# Shaping a minibinder against aspartyl/glutamyl-tRNA amidotransferase subunit B

An asparagine on one of the target's helices stands out at this site, ringed by glutamine and tyrosine side chains from the binder. It belongs to bacterial aspartyl/glutamyl-tRNA amidotransferase subunit B, and its partner is a three-helix minibinder of 66 residues. Nothing here has been measured at the bench: every structure and every effect on binding is a model's prediction.

Target sequence: MPEAKLKRFQDEFSLSEYDAEILTREKSMADYFENALIDGEEFGTSAKQIANYIINKKPNIEEILPSQLIQNIVKTSRVSDVDETKLNEVIDKVISENPKAVEDYKKGKENVIMFLVGQIMRQFPEKIDSGKVKAVLTAKLK

Starting binder: QALLESASMRELREAFMAFARRQAERDGLTEAEADLYYGNGDPEMFRLYLEFQPEGIEAELRRLRQ

Each mutant carries one substitution in the binder and is compared with the reference, the best design so far. At first, the reference is the starting binder.

## Around the target's Asn111 and Asp104

F19H changes the binder's Phe19, a first-helix residue that only grazes the target's Asn111. Would it hurt how the binder sticks to the target?

No, it is predicted to have no real effect. His19 makes no lasting contact with the target, and since phenylalanine contributes so little, there is probably little to lose. The reference keeps Phe19.

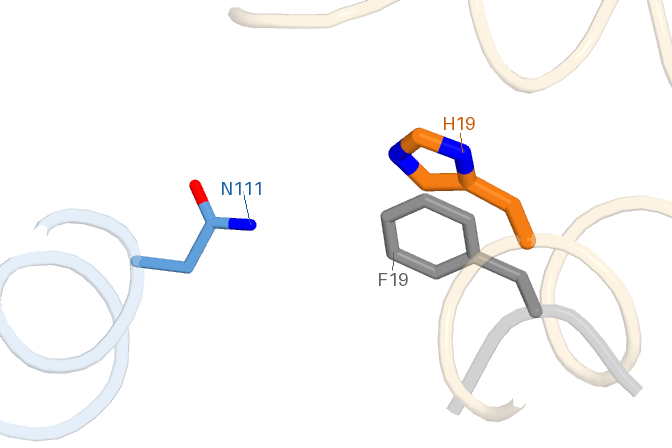
F19H beside the target's Asn111, with the old side chain in gray, the new one in orange and the target in blue. In every panel, a dashed line is a polar contact in that particular model; the text counts only contacts that most of the models share.

Tyr37, on the binder's second helix, lies against the target's Ala101, Asp104, Val112 and Phe115 and hydrogen-bonds to Asp104. Does Y37T weaken binding?

Yes, predicted binding is far weaker. The mutant cannot be placed reliably on the target, so its contacts are unknown. Threonine has a hydroxyl too, but is probably too short to fill the ring's space or reach the aspartate. Tyr37 stays.

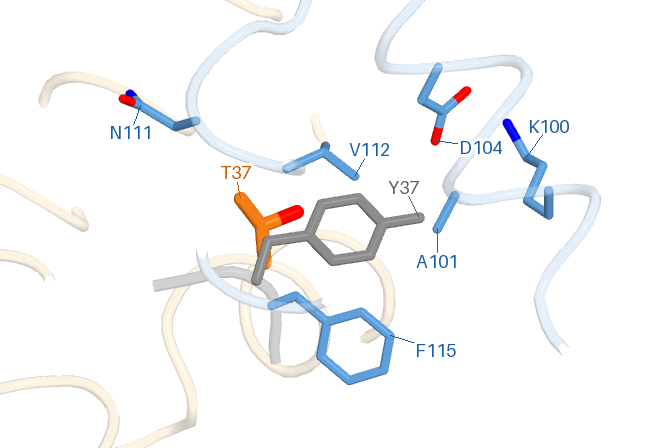
Y37T with the target's Lys100, Ala101, Asp104, Asn111, Val112 and Phe115.

## The binder's N-terminal region and second helix

Met9, on the binder's first helix, nestles among the target's Asp39, Phe43, Ser67 and Ile70. Is M9Y good or bad for binding?

Bad, by the prediction. Tyr9 finds no stable contact, and the binder shifts on the target. Its Ala7 loses a backbone hydrogen bond to target Ser67, its Arg13 a salt bridge to target Glu42, and its Phe46 a contact with target Phe43. Flexible methionine seems to fit a space that a broad, rigid ring cannot, and it is retained.

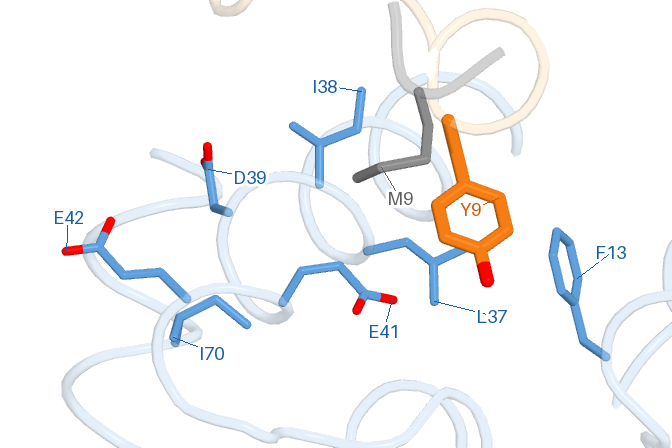
M9Y with target residues including Asp39, Glu42 and Ile70.

Ala7, in the binder's opening loop, hydrogen-bonds through its backbone to the target's Ser67. In terms of binding, is A7S an improvement or a regression over the reference?

Neither; it is predicted to perform on par. Ser7 makes the same bond. A main-chain interaction can often survive a small change of side chain, which likely explains the tolerance. The reference is unchanged.

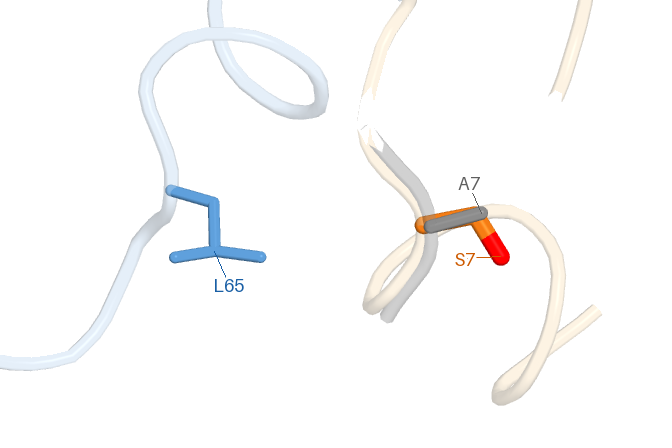
A7S near the target's Leu65.

Y37F removes only the hydroxyl from the binder's Tyr37, which hydrogen-bonds to the target's Asp104 and also meets its Ala101, Val112 and Phe115. Would this hurt the binder's hold?

Yes, it is predicted to hurt badly, and no dependable bound arrangement emerges. With the ring preserved, the result points to the hydroxyl and its bond to Asp104. A carboxylate is a strong hydrogen-bond acceptor, and covering one without offering it a donor can be costly. The substitution is dropped.

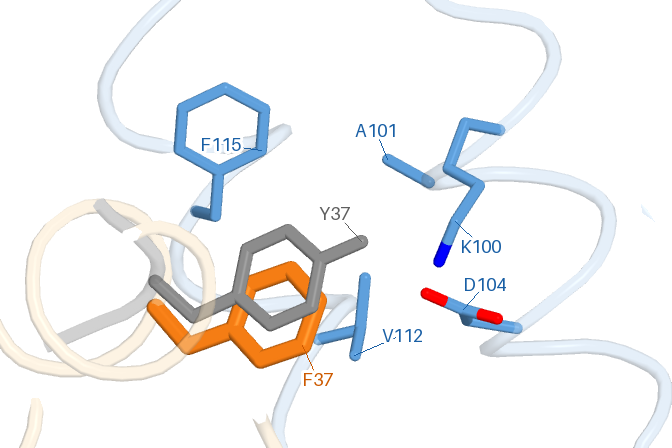
Y37F laid onto the earlier design's pose, with the target's Lys100, Ala101, Asp104, Val112 and Phe115.

Ser6, in the binder's opening loop, just brushes the target's Leu65. Does S6F weaken binding?

No, modelled binding looks unaffected. Phe6 makes only glancing contact with the target's Glu63 and Leu65. A hydrophobic ring helps mainly when it is buried, and this position apparently offers little burial. The reference keeps Ser6.

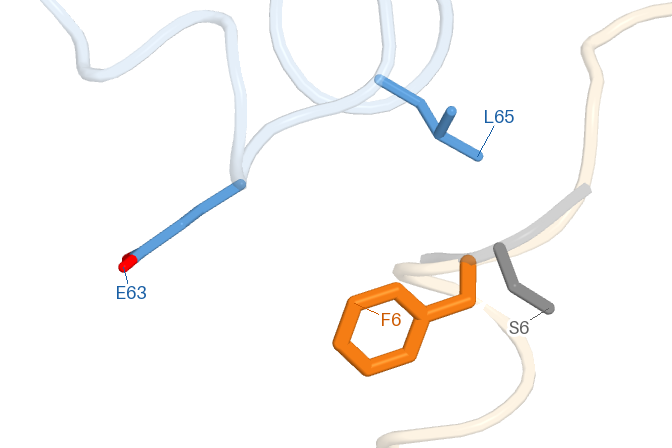
S6F beside the target's Glu63 and Leu65.

## The binder's third helix

The binder's Phe46 rests against the target's Phe43. Is F46G good or bad for binding?

Bad, according to the model. Gly46 has no persistent contact with the target. The binder's Met9 also loses touch with target Asp39 and Phe43, and its Ala7 loses the bond to target Ser67. The ring plausibly supports this whole cluster, although glycine may also loosen the helix. Phe46 stays.

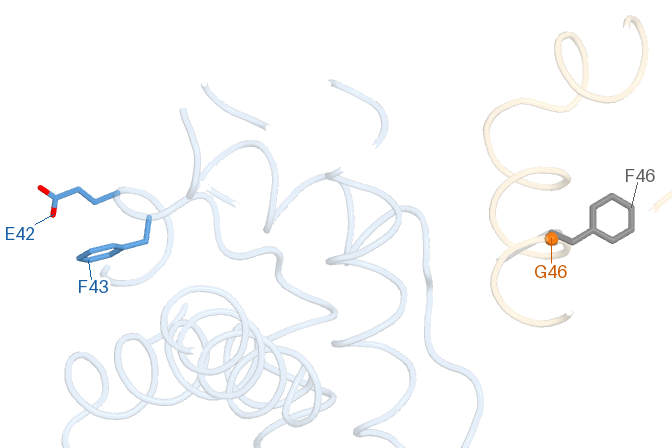
F46G with the target's Glu42 and Phe43.

At the end of the same helix, the binder's Phe52 lies across the target's Met114, Ser130, Gly131 and Lys134. For binding, is F52N an improvement or a regression?

A large predicted regression. The mutant's position on the target is too uncertain for contacts to be read. A flat ring suits a surface made partly of methionine, glycine and the carbon stem of lysine, and a small polar amide probably cannot cover it. The reference retains Phe52.

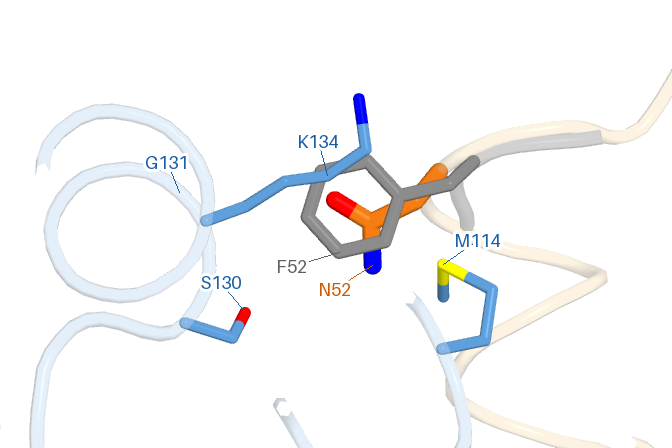
F52N laid onto the earlier design's pose, with the target's Met114, Ser130, Gly131 and Lys134.

## The binder's loops

Leu29, between the binder's first two helices, leans on the target's Lys109. Would L29K hurt how the binder sticks?

Yes, it is expected to hurt a great deal. Lys29 forms a salt bridge with the target's Asp104, but brings its positive charge close to the target's Lys100 and Lys109. The binder's Tyr37 also stops packing against Asp104, and its Tyr38 loses a hydrogen bond to target Asn111. Repulsion and disturbed neighbors likely outweigh the new bridge, so Leu29 remains.

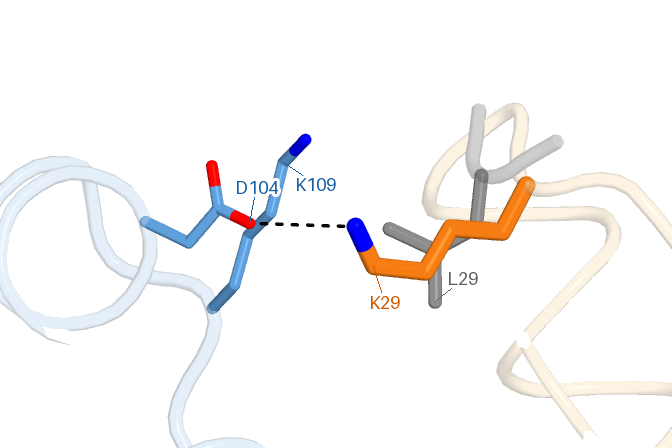
L29K with the target's Asp104 and Lys109.

Near the binder's N-terminus, Leu4 lightly touches the target's Gln71. Does L4Y weaken binding?

No, computed binding is about the same. Tyr4 gains a backbone hydrogen bond to Gln71, but such a bond at the edge of an interface may merely replace one to water. The substitution is not carried forward.

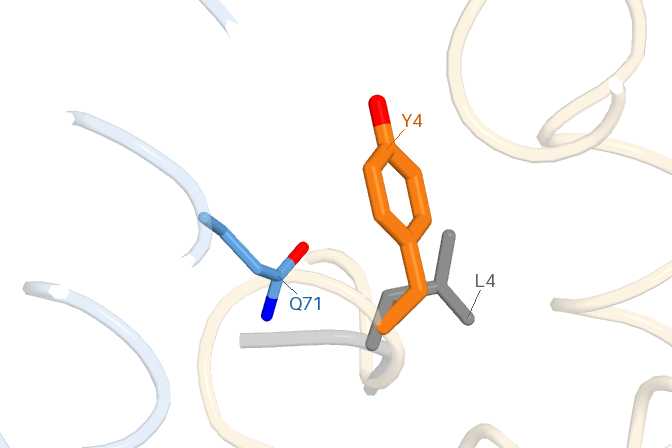
L4Y beside the target's Gln71.

## Along the target's Val112, Phe115 and Val117

Leu48, on the binder's third helix, sits against the target's Val117. Is L48W good or bad for binding?

Very bad, in the prediction. The model finds no trustworthy way to seat this mutant. Both side chains are hydrophobic, so size and shape are the likelier problem: the indole may not fit where leucine does. Leu48 is kept.

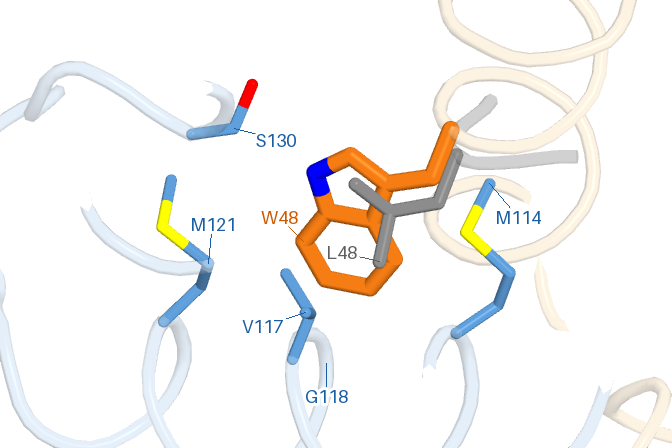
L48W with the target's Met114, Val117, Gly118, Met121 and Ser130.

The binder's Tyr37 pairs its hydrogen bond to the target's Asp104 with nonpolar contact at target Ala101, Val112 and Phe115. In terms of binding, is Y37R an improvement or a regression?

A regression, and predicted to be a large one. Arg37 forms a salt bridge with Asp104 and still meets Val112 and Phe115, but lies near the target's positively charged Lys100. The binder's Leu29 loses contact with target Lys109, and its Tyr38 stops packing against target Asn111, although its Gln53 begins to. Taken with threonine and phenylalanine, arginine suggests that this position needs a ring and an uncharged donor together. Tyr37 stays.

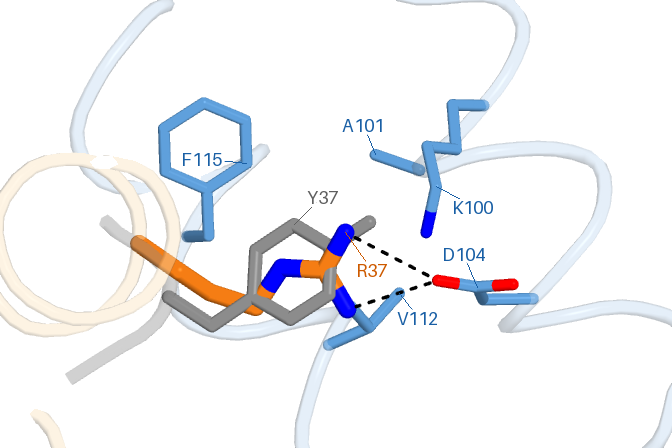
Y37R with the target's Lys100, Ala101, Asp104, Val112 and Phe115.

## Facing the target's Asn111

F19Y adds a hydroxyl to the binder's Phe19, whose ring only skims the target's Asn111. Would it hurt the binder's hold?

No, it is actually predicted to help. Tyr19 hydrogen-bonds to Asn111, while the binder's Gln23 gives up its own bond to that residue. The exchange may pay because a rigid ring holds its hydroxyl in place, whereas glutamine must sacrifice flexibility to bond. Histidine, though polar, is presumably too short to do the same. The F19Y mutant becomes the reference.

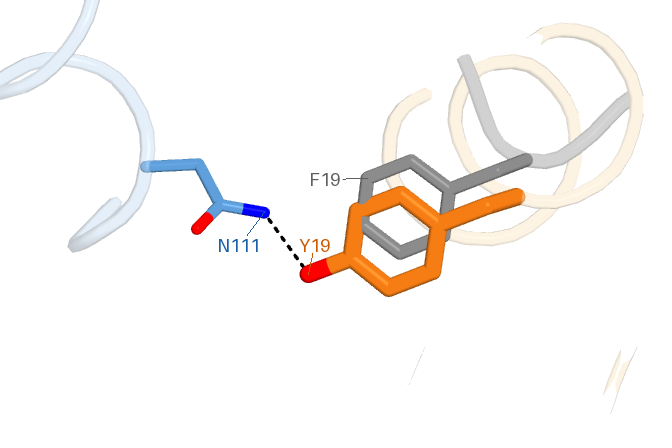
F19Y beside the target's Asn111.

The binder's Tyr19 now hydrogen-bonds to the target's Asn111. Does Y19T weaken binding?

Yes, the model predicts a sharp weakening. Thr19 makes no sustained contact with the target. The binder's Gln23 recovers its bond to Asn111, but its Tyr38 loses one. A hydroxyl here seems useful only with tyrosine's reach, and removing the ring may unsettle neighboring side chains as well. The reference keeps Tyr19.

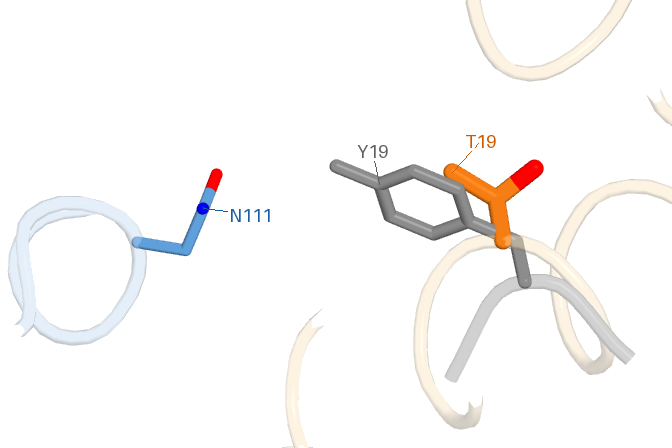
Y19T beside the target's Asn111.

Tyr49, on the binder's third helix, presses against the target's Asn111 and Met114 and hydrogen-bonds to the Asn111 backbone. Is Y49F good or bad for binding?

Good, by the prediction. Phe49 keeps both packing contacts and lacks the hydrogen bond, so the contacts alone do not explain the gain. Possibly the hydroxyl costs more to strip of water than its bond repays. The same substitution thus has opposite predicted effects at binder positions 37 and 49. Y49F joins F19Y in the reference.

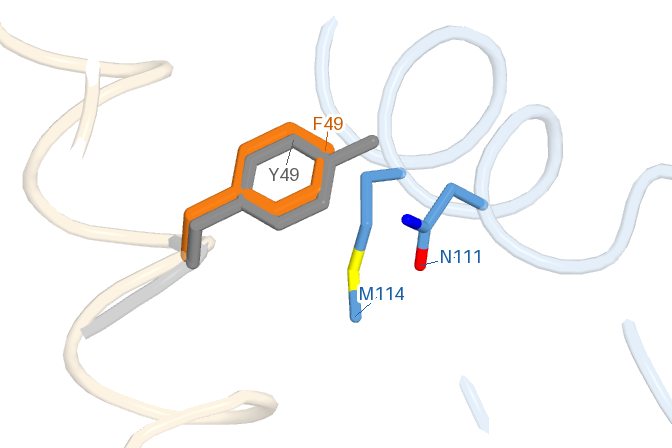
Y49F with the target's Asn111 and Met114.

## The target's Phe43 and Val74

Arg47, on the binder's third helix, lies against the target's Phe43 and Val74, with its charge near the target's Lys127. For binding, is R47M an improvement or a regression over the reference?

A predicted improvement. Met47 keeps Phe43 and Val74 and also reaches the target's Gln71. Salt bridges appear from the binder's Glu44 to target Lys127 and from its Glu51 to target Arg78, while its Leu50 loses contact with Phe43. Methionine likely does the nonpolar work of arginine's stem without the repulsion, letting the glutamates pair up. R47M is carried forward.

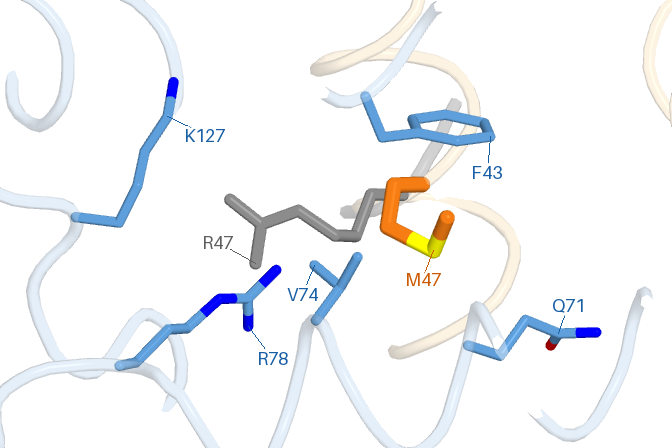
R47M with the target's Phe43, Gln71, Val74, Arg78 and Lys127.

## The whole interface

The best design overall is F19Y/R47M/Y49F. It is predicted to bind far better than the starting binder, and its interface is modelled with confidence.

Final binder: QALLESASMRELREAFMAYARRQAERDGLTEAEADLYYGNGDPEMFMLFLEFQPEGIEAELRRLRQ

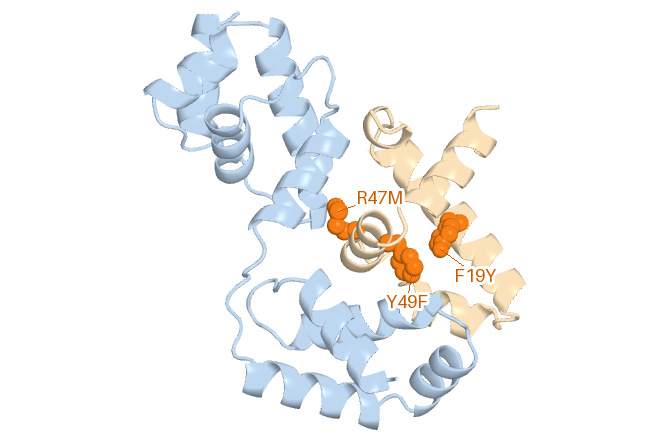
The final complex, with the target in pale blue, the binder in pale orange and the side chains changed by F19Y/R47M/Y49F as orange spheres.

The predictions favor a binder that covers two regions of this target. Around the target's Asp104, Asn111 and Met114, they favor tyrosine at binder positions 37 and 19, where a ring delivers a hydroxyl to a polar side chain. Beside these, they favor phenylalanine at binder positions 49 and 52 and leucine at 29 and 48. Around the target's Phe43, they favor flexible methionines at binder positions 9 and 47, with phenylalanine at 46. Binder positions 4, 6 and 7 tolerate the substitutions tried but gain nothing from them.

The predictions argue against positive charge at binder positions 29, 37 and 47, all near target lysines, even where a salt bridge is on offer. They also argue against bulky rings at 9 and 48, against small side chains at 19, 37, 46 and 52, and against removing the hydroxyl from the binder's Tyr37.